# Mutations at the interface of a nanobody and a nucleoside phosphorylase

The binder covers a patch of β-strands and adjoining loops on the pyrimidine/purine nucleoside phosphorylase of Hydrogenovibrio crunogenus, where hydrophobic side chains lie among polar and acidic ones. It is a nanobody, and residues are numbered sequentially along each chain.

Target sequence: MSQFENVTVVKAANVYYDGKVSSRTVLFADGSKKTLGLLLPGEYEFGTEAAEIMEMLAGDVDVLLPGETKWQSLSAGESFNVPANSKFGINVKTVADYCCSYID

Starting nanobody: EVQLVESGGRLVRTGGSLRLSCAASGFTPSIFVMGWFRQAPGKEREVVAAIILPLGETTHASFVKGRFTISRDNAKNTVYLQMNSLKPEDTAVYYCAASLVERPGRSDSYSYWGQGTQVTVSS

This is the structural model for those sequences.
Amino acid sequence: MSQFENVTVVKAANVYYDGKVSSRTVLFADGSKKTLGLLLPGEYEFGTEAAEIMEMLAGDVDVLLPGETKWQSLSAGESFNVPANSKFGINVKTVADYCCSYID
Amino acid sequence: EVQLVESGGRLVRTGGSLRLSCAASGFTPSIFVMGWFRQAPGKEREVVAAIILPLGETTHASFVKGRFTISRDNAKNTVYLQMNSLKPEDTAVYYCAASLVERPGRSDSYSYWGQGTQVTVSS
Repeated sequence: MSQFENVTVVKAANVYYDGKVSSRTVLFADGSKKTLGLLLPGEYEFGTEAAEIMEMLAGDVDVLLPGETKWQSLSAGESFNVPANSKFGINVKTVADYCCSYID
Repeated sequence: EVQLVESGGRLVRTGGSLRLSCAASGFTPSIFVMGWFRQAPGKEREVVAAIILPLGETTHASFVKGRFTISRDNAKNTVYLQMNSLKPEDTAVYYCAASLVERPGRSDSYSYWGQGTQVTVSS
């Protein structure tokens, strides 16, 4: 779906890398959460606590997943998974839009 | 590096059942999708079934719907294909495949492949 209905949006933004990456937290009635975010072009590294599914909504990125040596190119409609308590690299080639789901 | 090993292929009679297994070694928790493909002599390789590992969501090709079921055993990093009501046209080499990413509608997105296991269905 292109939209969420009947959700709580946390007013404060999550801001990283001096504003080059930002997101909003969305809370669902079942207690789950997602973040909707924007990445400006650049190279970033992110750590995870919970496992995450990253869905690309727009833009072109290369990702380096934990334990891998090859970068994977992704664009709109494509997704990747990052395990809990790990790190991944992301090289953002064009302004990227994403939805991140957190998995307990 | 991820390595996939299929097992369970053999000769079975029409109407019979068979279960294929795919064991992943060097498994990374980042593997997103695993699937089964098959290739009959003189034909192109085709997708049979797939499973999204983090969510457990499965898909099956229409030509096997109701007869084949993909499943997984999270404790062993093993994916299965239960094949029922087998027909001679199911005769093929069956391959296990895996991808670190999901690219919907892309049959060429799988990066890791096993060597295949032969299934032969006789009349």

In the starting model, the binder's CDR1 loop lies against target I53, L65, S79, N81 and P83, while CDR2 meets I53 and N81. CDR3 reaches from target L65 and E68 to E78 and the backbone of S79.

All structures and binding changes described here are computed predictions, untested by experiment. Each variant is built on and compared with the template, meaning the best design so far.

## CDR2 and CDR3

Variant 1 combines P54A in CDR2 with S109A in CDR3. P54 rests against target I53 and N81, whereas S109 has no lasting contact. The variant scores level with the template and is not kept. A54 only grazes I53, and in CDR1, S30 leaves target L65 as F27 meets P66 and G67. The proline's contacts appear dispensable.

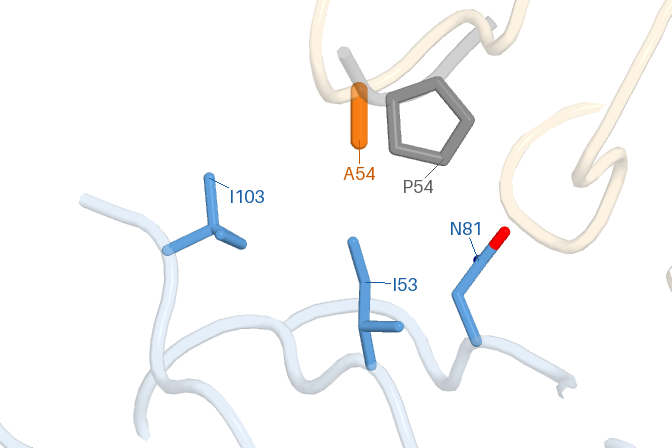
P54A beside target I53, N81 and I103, with the old side chain in gray, the new one in orange and target residues in blue. Here and below, any dashes link polar atoms that lie close in one sampled model; the text counts only contacts that most of the models share.

Variant 2 carries L55E in CDR2 and L100M in CDR3, replacing leucines that contact target I53 and target L65 and E68, respectively. It is far less likely to bind, by the model, and is discarded. No reliable binding pose emerges. A charge beside hydrophobic I53 is a plausible cause, although the more flexible methionine may contribute.

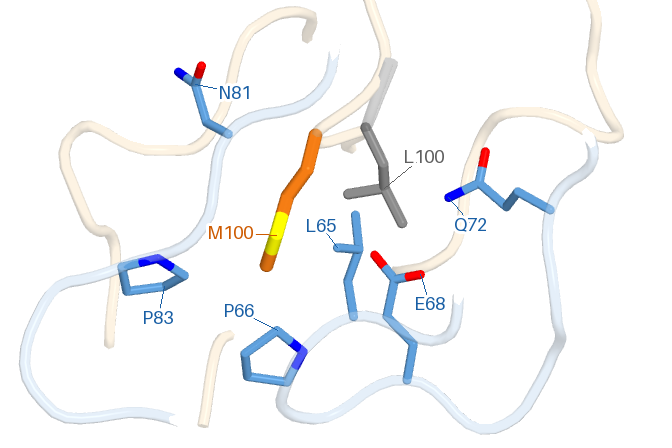
L100M among target L65, P66, E68, Q72, N81 and P83.

## CDR1 and its neighbours across the site

Variant 3 introduces S30N in CDR1 and E102Y in CDR3. S30 touches target L65, and E102 forms a backbone-to-backbone hydrogen bond with target S79. The pair is predicted to boost binding, and this variant becomes the template. N30 hydrogen-bonds to target E68 and the P66 backbone, while Y102 retains the bond to S79. The longer amide may reach the target loop better, and removing a negative charge may suit a surface bearing glutamates, but neither effect is isolated.

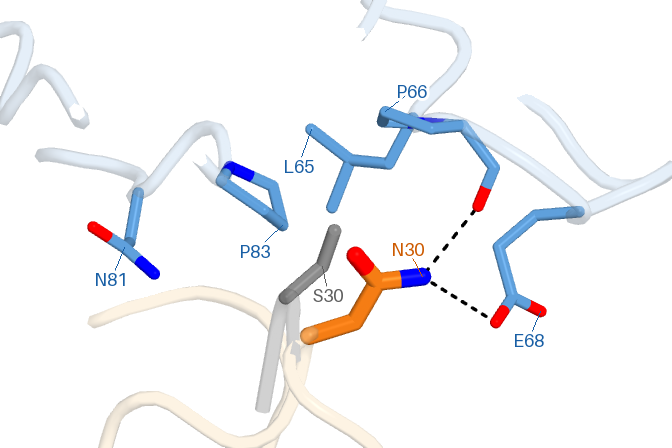
S30N with target L65, P66, E68, N81 and P83.

Variant 4 pairs T28I, at a CDR1 position without steady contact, with P54A, where the proline now touches only target I53. Predicted binding is essentially unchanged, and the template stays. I28 finds no partner and A54 just brushes I53, suggesting that neither side chain contributes much.

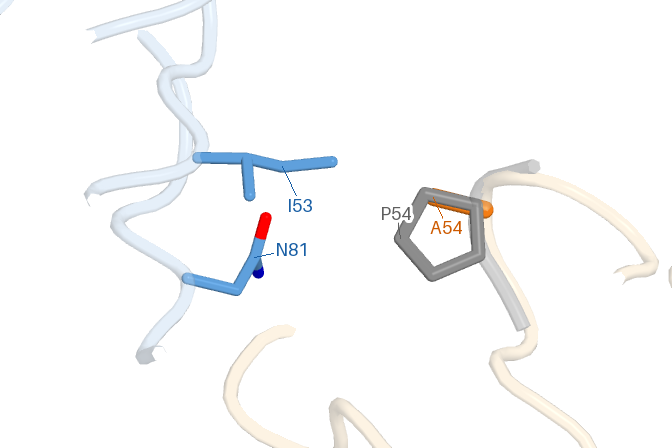
P54A near target I53 and N81.

Variant 5 makes P29Q in CDR1 and Y102D in CDR3. P29 leans on target P83, and Y102 pairs with the backbone of target S79. The variant scores far below the template and is dropped. The model cannot place it with confidence. Aspartate generally favors strand geometry less than glutamate or tyrosine does and might disturb the backbone pairing, but the larger residue at 29 could also be responsible.

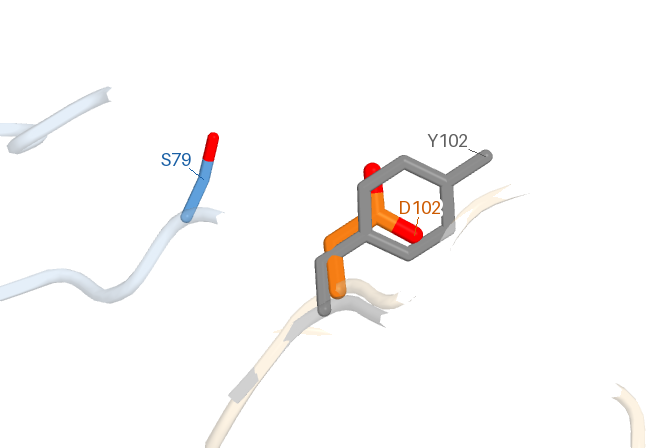
Y102D opposite target S79.

Variant 6 alters CDR1 with P29A and N30S. P29 contacts target P83, and N30 bonds to target P66 and E68. The model rates this variant less likely to bind, so it is not retained. The loop shifts: A29 bonds to the P66 backbone, S30 moves against P83, and binder T28 meets target P66 and G67. This arrangement may be a poor substitute for the one around asparagine.

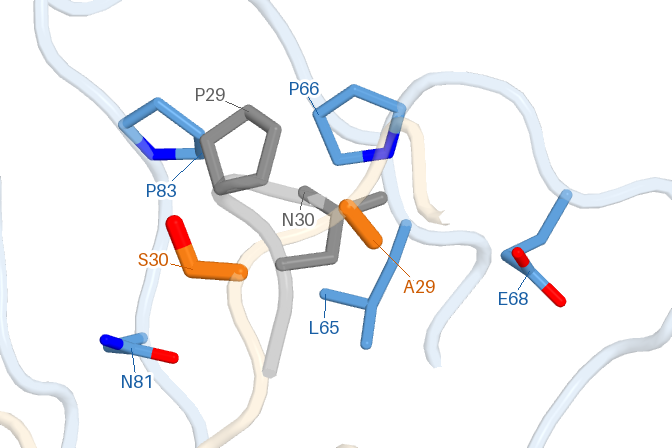
N30S and P29A with target L65, P66, E68, N81 and P83.

Variant 7 places P54Y and L55I in CDR2, where both original residues contact target I53. It scores about the same as the template, which remains in place. Y54 lies against target N81 and hydrogen-bonds to it, whereas I55 hardly reaches I53. The gain and the loss may cancel, or both may be minor.

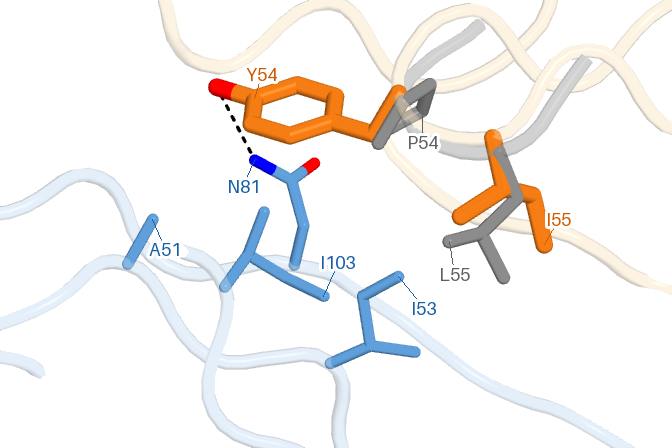
P54Y and L55I near target A51, I53, N81 and I103.

## CDR3 near target E78, and CDR1 at the target loops

Variant 8 changes CDR3 through R103A and S111L. R103 forms a salt bridge with target E78, bonds to the S73 backbone and lies along L74, while S111 only skims target Q72. The mutations are predicted to diminish binding slightly and are not kept. A103 still touches E78, and L111 meets target K70 and Q72. Binder R106, which also pairs with E78, takes over the bond to S73, perhaps cushioning the loss.

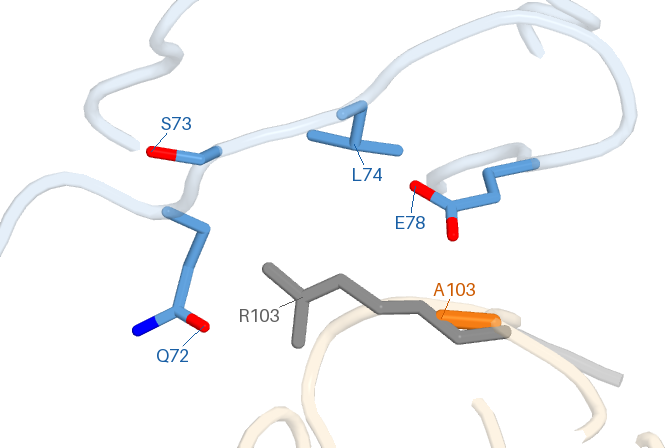
R103A with target Q72, S73, L74 and E78.

Variant 9 combines N30Y with R106K. N30 bonds to target P66 and E68, and R106 makes its salt bridge to target E78. The variant scores far below the template and is set aside. K106 preserves the salt bridge, but Y30 lies against target A51, N81 and P83. Binder F32 loses target F80, and binder L55 loses I53. Although new contacts form in CDR3, the bulky ring may displace the binder from its hydrophobic footing.

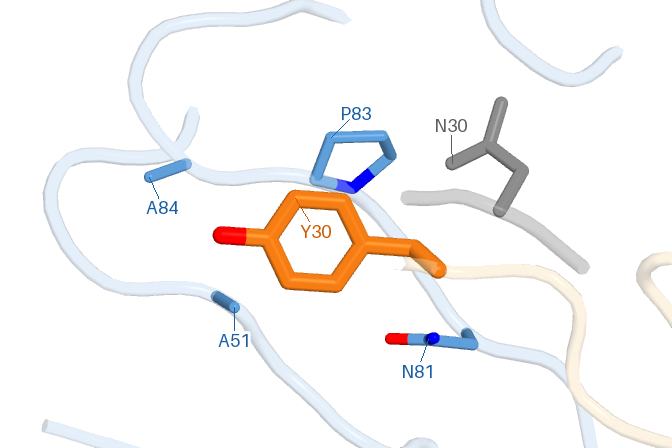
N30Y near target A51, N81, P83 and A84, with the old binder superimposed on the new pose.

Variant 10 carries P29A, at the contact with target P83, and S107E, at a CDR3 position with no stable partner. It is slightly more likely to bind, by the model, and becomes the template. A29 keeps the P83 contact and adds a backbone hydrogen bond to target N81, while E107 remains unengaged. The new bond may help, though an indirect effect of E107 is possible. The tolerance of alanine here points to N30S as the likelier liability in variant 6.

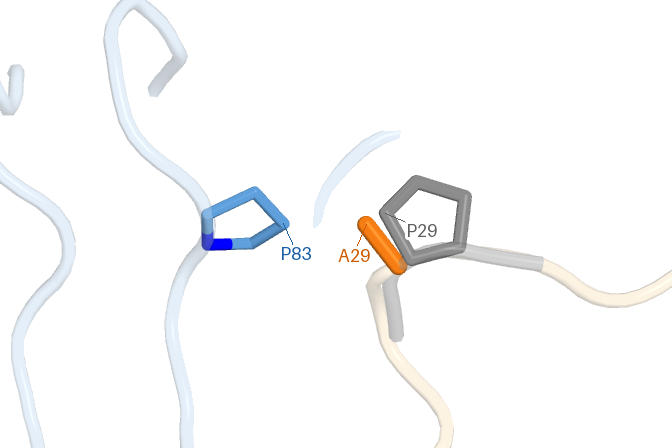
P29A beside target P83.

Variant 11 joins N30G to R106K. In this template N30 touches target L65 as well as bonding to P66 and E68, and R106 pairs with target E78. Predicted binding holds steady, and the template is unchanged. K106 maintains the salt bridge. G30 makes little contact, but binder T28 and A29 settle against target P66, possibly compensating for the lost bonds. Since lysine is tolerated here, tyrosine probably accounts for the large drop in variant 9.

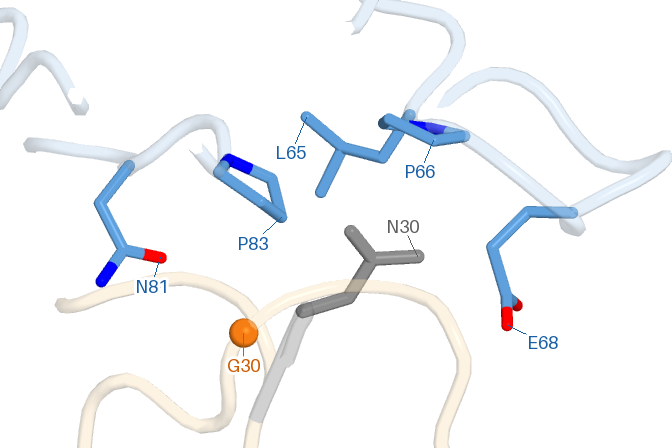
N30G with target L65, P66, E68, N81 and P83.

## The strand surface around target I53 and F80

Variant 12 introduces F32Q in CDR1 and S111N in CDR3. F32 covers target I53, S79, F80 and N81, while S111 scarcely reaches target Q72. The variant scores on a par with the template and is not adopted. Q32 gives up I53 but stays against F80 and hydrogen-bonds to S79 and N81, and N111 remains peripheral. Polar bonds to this strand can apparently replace some aromatic packing.

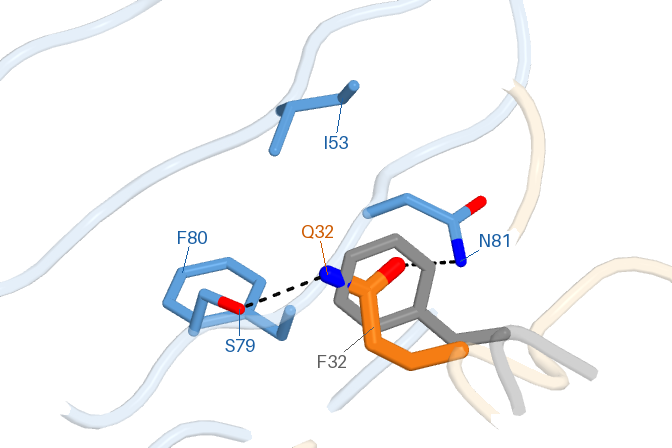
F32Q against target I53, S79, F80 and N81.

Variant 13 combines P54A with G105S in CDR3. P54 contacts target I53, and G105 has no persistent contact. The pair is predicted to boost binding and is carried into the template. A54 only grazes target I53 and N81, and S105 gains no partner, so the contacts do not explain the result. Variants 1 and 4 also contain P54A and are neutral, which suggests an effect of serine on CDR3 shape or a dependence on the changed template.

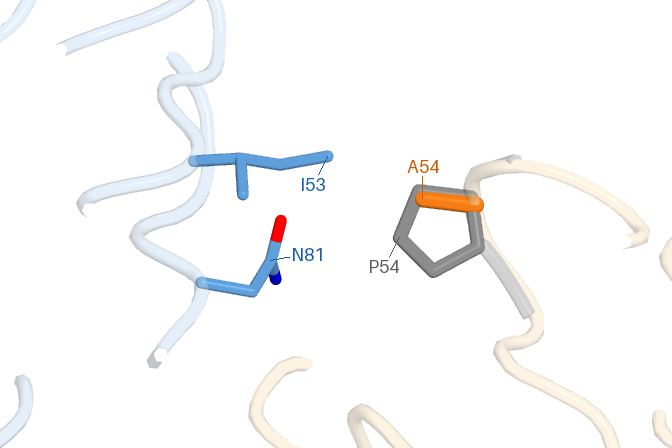
P54A alongside target I53 and N81.

Variant 14 makes N30S in CDR1 and V101L in CDR3. N30 engages target L65, P66 and E68, and V101 sits against target Q72 and L74. The variant is far less likely to bind, by the model, and is discarded. S30 retains only the bond to P66. L101 additionally reaches target F80, and binder Y112 bonds to E68, but binder R103 loses its salt bridge to E78. Serine may hold the target loop less well, and leucine may nudge CDR3 out of place, though their shares cannot be separated.

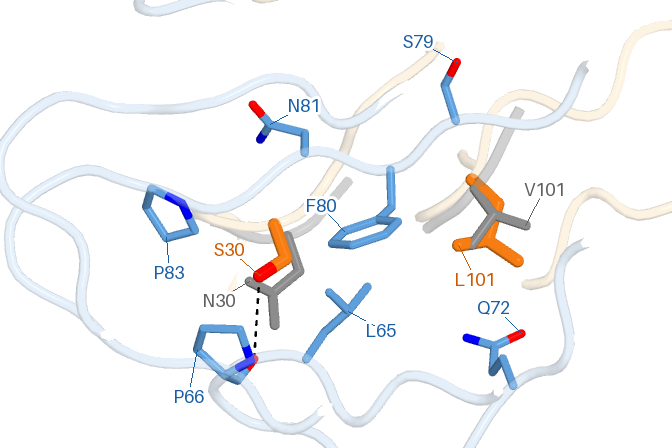
V101L and N30S with target L65, P66, Q72, S79, F80, N81 and P83.

## The interface as a whole

The best design is variant 13, which carries P29A, S30N, P54A, E102Y, G105S and S107E. It scores far above the starting nanobody, and its interface is predicted with moderate confidence.

Final nanobody: EVQLVESGGRLVRTGGSLRLSCAASGFTANIFVMGWFRQAPGKEREVVAAIILALGETTHASFVKGRFTISRDNAKNTVYLQMNSLKPEDTAVYYCAASLVYRPSREDSYSYWGQGTQVTVSS

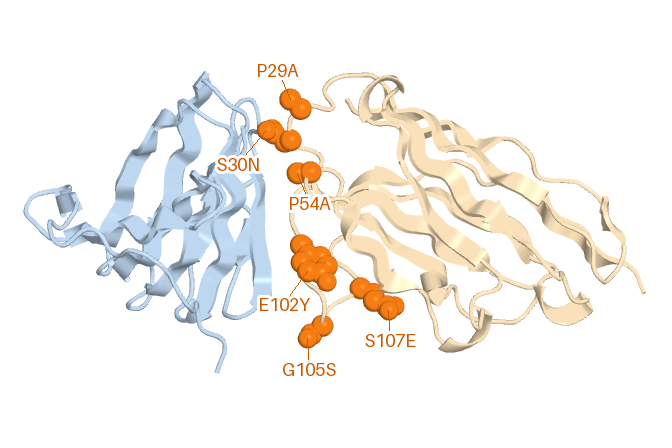
The final complex, with the target in pale blue, the binder in pale orange and side chains that differ from the start as orange spheres.

Because the mutations come in pairs, preferences at single positions are inferences. In CDR1, the predictions favor asparagine at 30, facing target P66 and E68, with glycine tolerated. Alanine or proline fits at 29, and position 32 accepts phenylalanine or a hydrogen-bonding glutamine against target S79 to N81.

Elsewhere, they favor keeping the binder's aliphatic contacts: L55 on target I53, L100 on L65 and V101 on L74. Position 102 pairs with target S79 through its backbone and accommodates tyrosine well. Target E78 is best met by positive charges, with arginine at binder position 103 and arginine or lysine at 106. Position 54 is permissive.

The binder substitutions to avoid are those that accompany clear predicted losses: serine or tyrosine at 30 and acidic residues at 55 or 102. P29Q, L100M and V101L occur only in variants with large predicted losses and warrant the same caution.